The binder covered a surface made of the target's C-terminal helix, its N-terminal residues, a neighbouring strand and a loop. The target was a predicted GIY-YIG superfamily endonuclease from Gammaproteobacteria, possibly a single domain of it. All structures and effects on binding described here were computed, not measured at the bench.

Target sequence: MLSPWFVYMVRTRQDTLYTGVTTDVDRRFSEHCQGGSKSARYLRGKAPLTLAWHQVVASKQQAMQLEYRVKRLPRRTKDKLVLGLLHLGDLFPEINLDSQVLEMGKSVE

Starting minibinder, 80 residues: SSARAAKLEFFARVVILMMEQKGERYDRRVGAEFQEQIESRMEEFRREGGSVAEVAKELRARFREFLRIMKERAREQARQ

Structure prediction before any mutation:
């Protein structure tokens, strides 16, 4: 019983961008906004927060790999992702999300 | 069969999310139309049952057609 995975970014009051992964973006963002023990340490005390960007990905492994790569992007590039001016396929052509989803479907057949 | 049905549900969910994201980028109306097709087919499967393999093949074919259309839209946007 698998759930889709997402890579996402949260914008802080200080205009910094935090990158994470989850199976439920709304729940995870709410946990960050509440500020308790479930909130990422980096985000505590930095409200108000905004959910700036998210992207569904094919697997947990890919989500974790993309999290690592996305958080290391230059700020200008992260801003373009947030604005919809760039997409992950433009930045990481070796990651073919479309083909991976098609293969997932074939494995269900 | 329960495990395979769960895999089908997961696949359908990913397809719908990809259609939503690409539709927002390239053609919102086509994205919505294809999402409805997937949702409708999965509703039918849940109600009536049937072959997991056949439904998966149908969803995969719909996703492939959707990707073809989005590729055309992306090329049109690049020329502008």
């Amino acid at each position: 019983m698998l759930s889709p995975w997402f890579v996402y970014m949260v914008r802080t009051r200080q205009d910094t961008l935090y990158t994470g992964v989850t199976t439920d973006v709304d729940r995870r963002f709410s946990e960050h906004c509440q500020g308790g023990s479930k909130s990422a340490r980096y985000l505590r005390g930095k409200a108000p927060l905004t959910l700036a960007w998210h992207q569904v990905v094919a697997s947990k492994q890919q989500a974790m790999q993309l999290e690592y790569r996305v958080k290391r992007l230059p700020r200008r590039t992260k801003d373009k992702l947030v604005l919809g001016l760039l997409h992950l396929g433009d930045l990481f052509p070796e990651i073919n999300l479309d083909s991976q989803v098609l293969e997932m479907g074939k494995s269900v057949e | 069969s329960s495990a395979r049905a769960a895999k089908l549900e997961f696949f359908a969910r990913v397809v719908i999310l990809m259609m939503e994201q690409k539709g927002e980028r390239y053609d919102r109306r086509v994205g919505a139309e294809f999402q409805e097709q997937i949702e409708s087919r999965m509703e039918e499967f849940r109600r009536e049952g049937g072959s997991v393999a056949e439904v998966a093949k149908e969803l995969r074919a719909r996703f492939r057609e959707f990707l073809r259309i989005m590729k055309e839209r992306a090329r049109e946007q690049a020329r502008q």

Binder helix 1 made most of the contacts, and helix 3 lay against the target's C-terminal helix. Each design added replacements to the baseline, the best binder so far, and they were carried forward only if it became the new baseline.

In design 1, p.Arg25Tyr and p.Arg64Leu left predicted target engagement comparable to the baseline. In helix 1, Tyr25 gave up arginine's hydrogen bond to target His87 but rested against that residue and Gly84. In helix 3, Leu64 firmed up a glancing contact with target Leu102. The gains and losses may have cancelled.

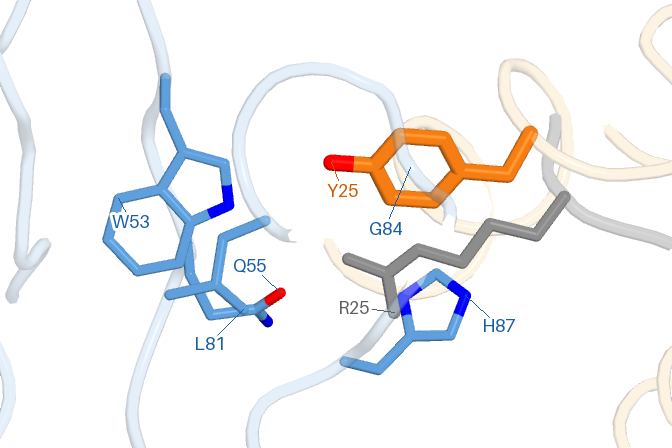
The p.Arg25Tyr replacement near target Gly84 and His87, with the old side chain gray, the new one orange and target residues blue. Dashes in these pictures mark polar contacts in a single prediction; the text follows the consensus of the predictions, so the two can differ.

Introducing p.Met18Asp and p.Ala53Asp in design 2 sharply lowered predicted affinity, leaving no reliable bound arrangement. Met18 in helix 1 had nestled against target Val56, Leu97 and Val101, and Ala53 in helix 3 against target Glu109. Burying a carboxylate among hydrophobic residues, or setting one beside another acid, could each have been costly.

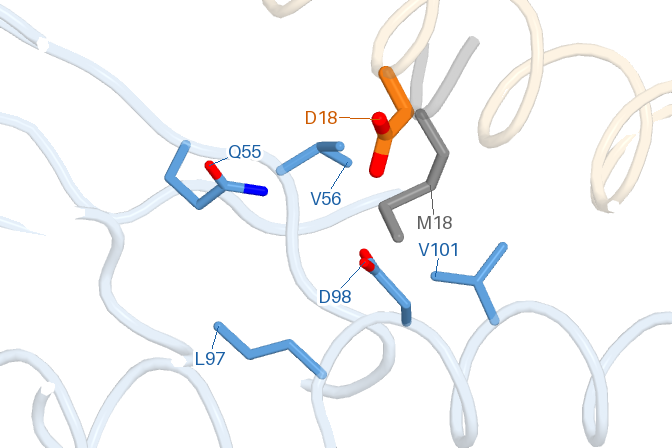
The p.Met18Asp replacement near target Val56, Leu97, Asp98 and Val101.

Design 3, p.Ala6Arg with p.Arg64Pro, was a large predicted setback, and the binder could not be placed with confidence. Ala6 had made no lasting contact and Arg64 had only grazed target Leu102, so disruption of helix 3 by proline seemed likelier than a lost interaction.

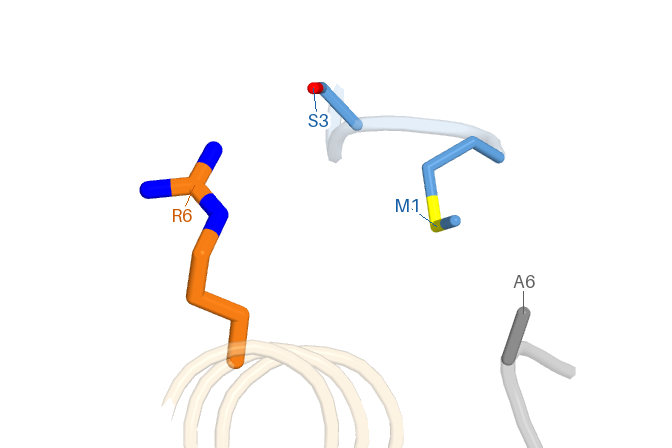
The p.Ala6Arg replacement overlaid on the baseline pose, near target Met1 and Ser3.

With p.Arg25Trp and p.Phe63Leu on the binder, predicted binding went up, and design 4 became the baseline. Trp25 traded the hydrogen bond to target His87 for packing against both Gln55 and His87, plausibly suiting its broad ring. In helix 3, the smaller Leu63 still met target Val101 and Leu102. Neither replacement was tested alone.

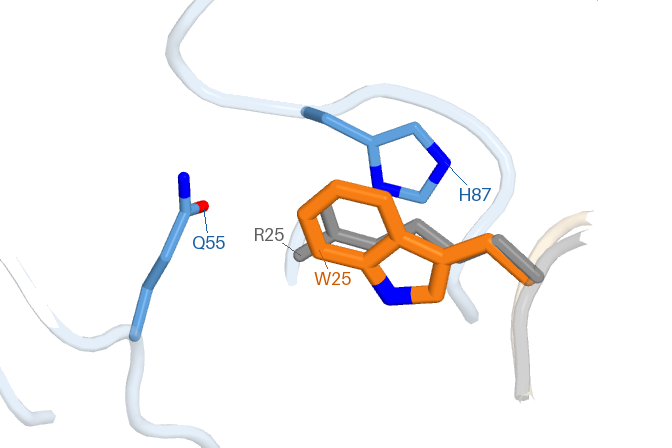
The p.Arg25Trp replacement beside target Gln55 and His87.

Upon p.Lys57His and p.Leu67Pro in design 5, the complex was predicted to form less readily. His57 added a hydrogen bond to target Glu109, but Pro67 surrendered leucine's packing against target Asp98 and Leu102, merely brushing Asp98. Proline lacks a backbone amide hydrogen and may also have distorted helix 3.

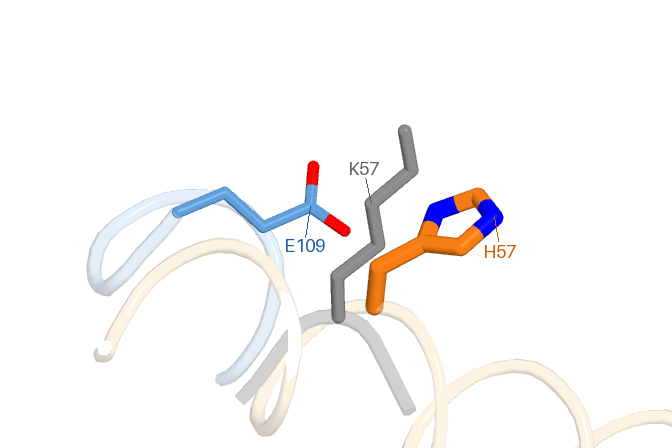
The p.Lys57His replacement beside target Glu109.

The p.Val14Thr and p.Leu17Ala replacements boosted predicted affinity, making design 6 the baseline. Thr14 stayed against target Val101 and Met104 but left Pro4, while Ala17 met target Pro4 and Val56 instead of Pro4 and Phe6. Binder Arg13 newly reached target Met1. Less bulk midway along helix 1 may have improved the fit, though the contributions were not separated.

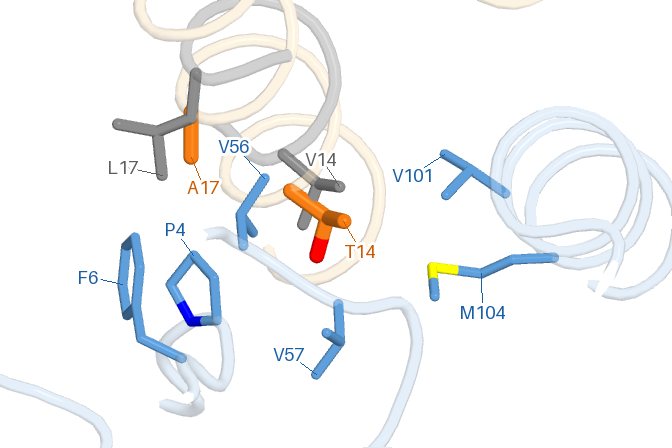
The p.Val14Thr and p.Leu17Ala replacements among target Pro4, Phe6, Val56, Val101 and Met104.

In design 7, p.Lys22Glu and p.Leu63Phe greatly reduced predicted engagement. Lys22 in helix 1 had formed a salt bridge with target Asp98, whereas Glu22 hydrogen-bonded to target His87, and binder Trp25 lost target Gln55. Phe63 kept leucine's partners, which made the charge reversal the stronger suspect.

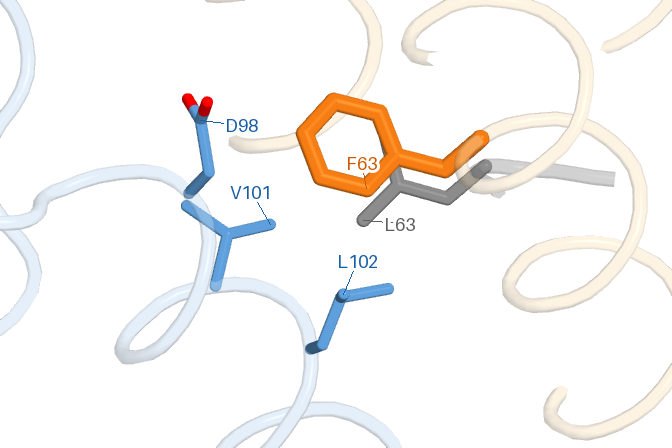
The p.Leu63Phe replacement near target Asp98, Val101 and Leu102.

Introducing p.Arg13Ala and p.Lys57Arg in design 8 kept predicted affinity about level. In helix 1, Ala13 retained target Pro4 but lost Met1 and the hydrogen bond to the Leu2 backbone. Arg57, still positive, lay against target Glu109 as lysine had. The long reach of Arg13 appeared dispensable here.

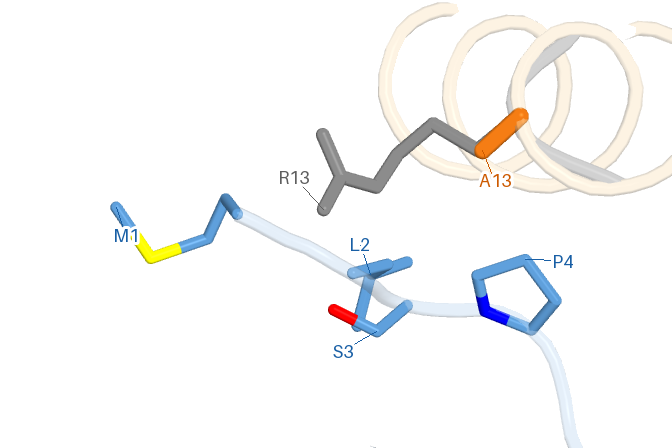
The p.Arg13Ala replacement beside target Met1, Leu2, Ser3 and Pro4.

Design 9, p.Met18Thr with p.Gln35Arg, was a neutral change in the prediction. Met18 had leaned on target Val101, while Thr18 only skimmed it and Val56. Position 35 in helix 2 had no stable target contact before or after. Close packing at position 18 seemed unnecessary on this baseline.

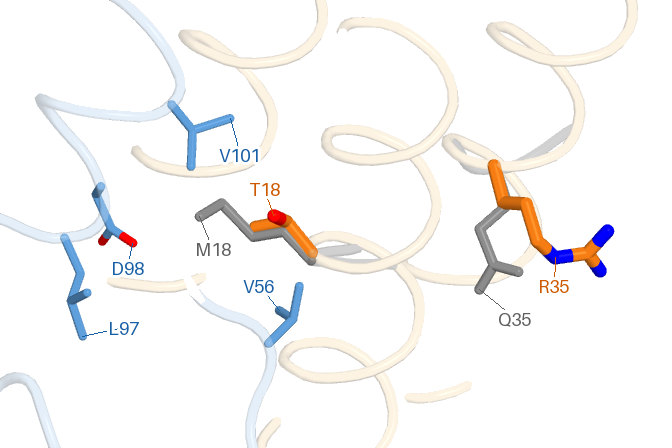
The p.Met18Thr and p.Gln35Arg replacements, with target Val56, Leu97, Asp98 and Val101.

With p.Arg13Lys and p.Ala56Pro in design 10, predicted binding fell far below the baseline, and no dependable complex emerged. Ala56 had sat against target Val108. Since losing Arg13's reach to the target's N-terminus had been tolerated before, proline within helix 3 was the more plausible cause.

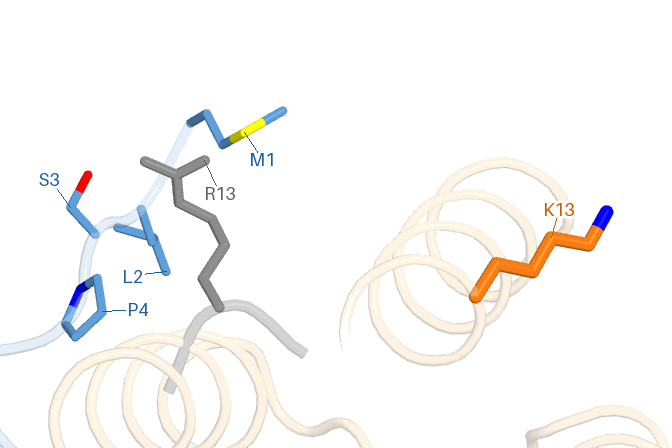
The p.Arg13Lys replacement overlaid on the baseline pose, near target Met1 through Pro4.

Upon p.Phe10Tyr and p.Gln21Thr in design 11, the modelled complex formed less readily. In helix 1, Tyr10 kept target Leu2, Ser3 and Met104 and added Pro4. Thr21 lost glutamine's packing against target Gln55 and its hydrogen bonds to the His54 and Val56 backbone. Threonine was probably too short to reach that strand.

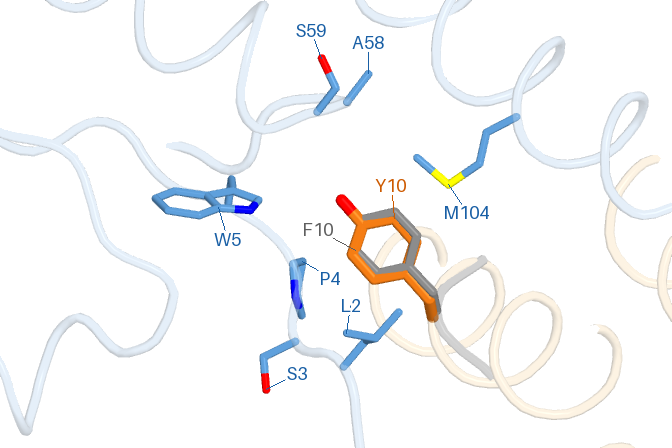
The p.Phe10Tyr replacement near target Leu2, Ser3, Pro4 and Met104.

The p.Phe10Leu and p.Leu59Gly replacements boosted computed affinity, and design 12 became the baseline. Leu10 held phenylalanine's partners and added target Pro4, perhaps fitting more easily than a rigid ring. Position 59 in helix 3 had no persistent target contact either way, so the contacts did not reveal glycine's part.

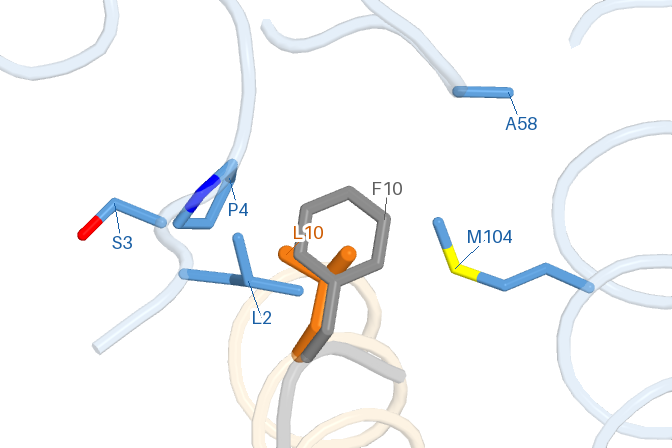
The p.Phe10Leu replacement near target Leu2, Ser3, Pro4 and Met104.

In design 13, p.Thr14Val and p.Ala53Ser reduced predicted engagement. Val14 regained target Pro4, but binder Leu10 lost target Met104, while Ser53 touched target Glu109 as alanine had. The result fitted a preference for threonine at position 14, although the contacts offered no clear explanation and serine could have contributed.

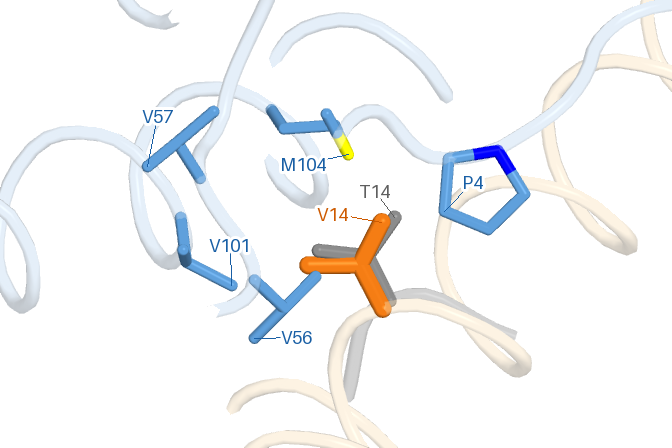
The p.Thr14Val replacement among target Pro4, Val101 and Met104.

Introducing p.Arg13Ala and p.Trp25Arg in design 14 lowered predicted affinity steeply, with no trustworthy placement of the binder. Ala13 had been tolerated in design 8, which pointed to the loss of tryptophan against target Gln55 and His87. However, the starting binder had docked with Arg25, so the surrounding replacements probably mattered too.

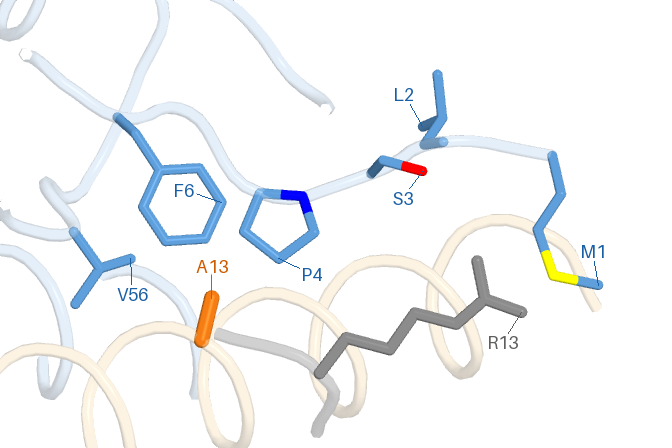
The p.Arg13Ala replacement overlaid on the baseline pose, near target Met1 through Pro4, Phe6 and Val56.

Design 15, p.Leu10Val with p.Ala56Val, was a predicted setback. The shorter Val10 lost target Pro4, and binder Val56 met target Gly105 and Val108 instead of Val108 and Glu109. Binder Phe11 also slipped off target Val101. Beta-branched valine suits helices less well and may have shifted the fit at either site.

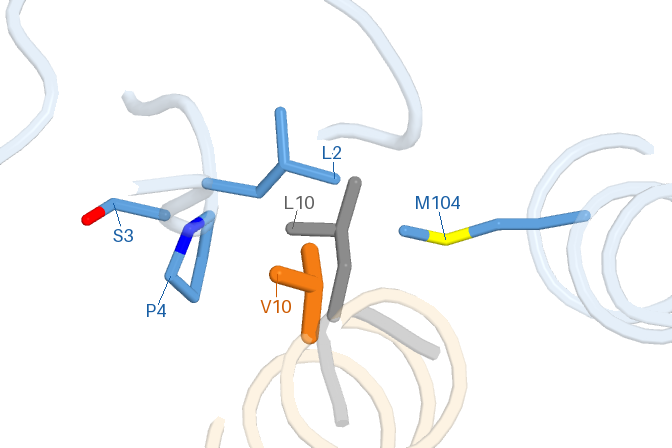
The p.Leu10Val replacement near target Leu2, Ser3, Pro4 and Met104.

With p.Met18Tyr and p.Lys57His in design 16, predicted binding stayed flat. Tyr18 extended beyond target Val101 to Val56, Leu97 and Asp98, hydrogen-bonding to the last, and His57 added hydrogen bonds to target Glu109. Binder Leu8, Phe11 and Ala17 lost packing, possibly offsetting those gains.

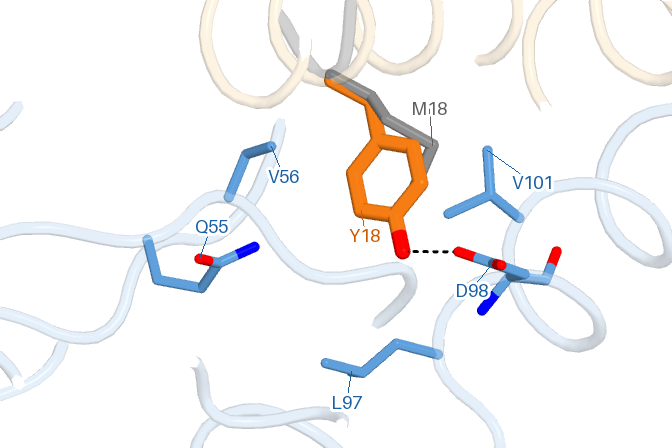
The p.Met18Tyr replacement among target Val56, Leu97, Asp98 and Val101.

The p.Gln21Ser and p.Ala56Met replacements in design 17 severely compromised predicted affinity, leaving the binding mode unresolved. Serine probably could not reach the target strand that glutamine had bonded to, and methionine may have crowded target Val108 and Glu109, where alanine had fitted.

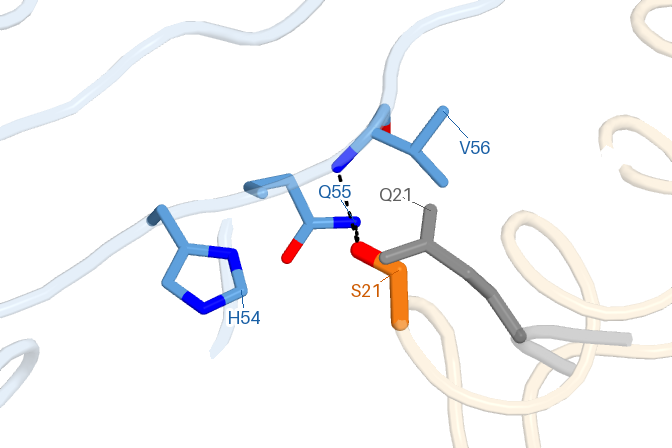
The p.Gln21Ser replacement beside target His54, Gln55 and Val56.

Design 12 was the best overall, with a confidently modelled interface and far better predicted binding than the start. It carried p.Phe10Leu, p.Val14Thr, p.Leu17Ala, p.Arg25Trp, p.Leu59Gly and p.Phe63Leu.

Final sequence: SSARAAKLELFARTVIAMMEQKGEWYDRRVGAEFQEQIESRMEEFRREGGSVAEVAKEGRARLREFLRIMKERAREQARQ

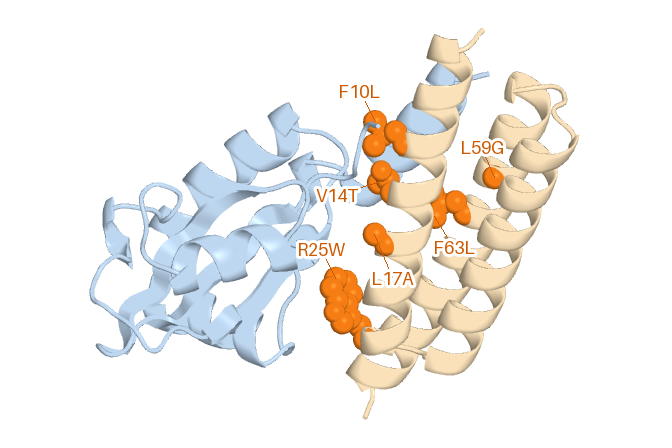
The final complex, with the target pale blue, the binder pale orange and side chains that differ from the start as orange spheres.

The predictions favored moderate or small side chains against the target's hydrophobic surface: binder Leu10 at target Leu2, Pro4 and Met104, Thr14 at target Val101 and Met104, Ala17 at target Phe6 and Val56, and Ala56 at target Val108. Binder Phe11, Leu63 and Leu67 covered more of the C-terminal helix. Alongside these, they favored Gln21 reaching the backbone of target His54 and Val56, a positive Lys22 opposite target Asp98, and a broad Trp25 ring against target Gln55 and His87. Binder positions 13, 18 and 57 tolerated some variety, and extra contacts there brought no evident gain. Because replacements came in pairs, each preference remained an inference. The predictions disfavored designs with proline in helix 3, acids at positions 18, 22 or 53, a shortened side chain at 21, or added bulk at 56.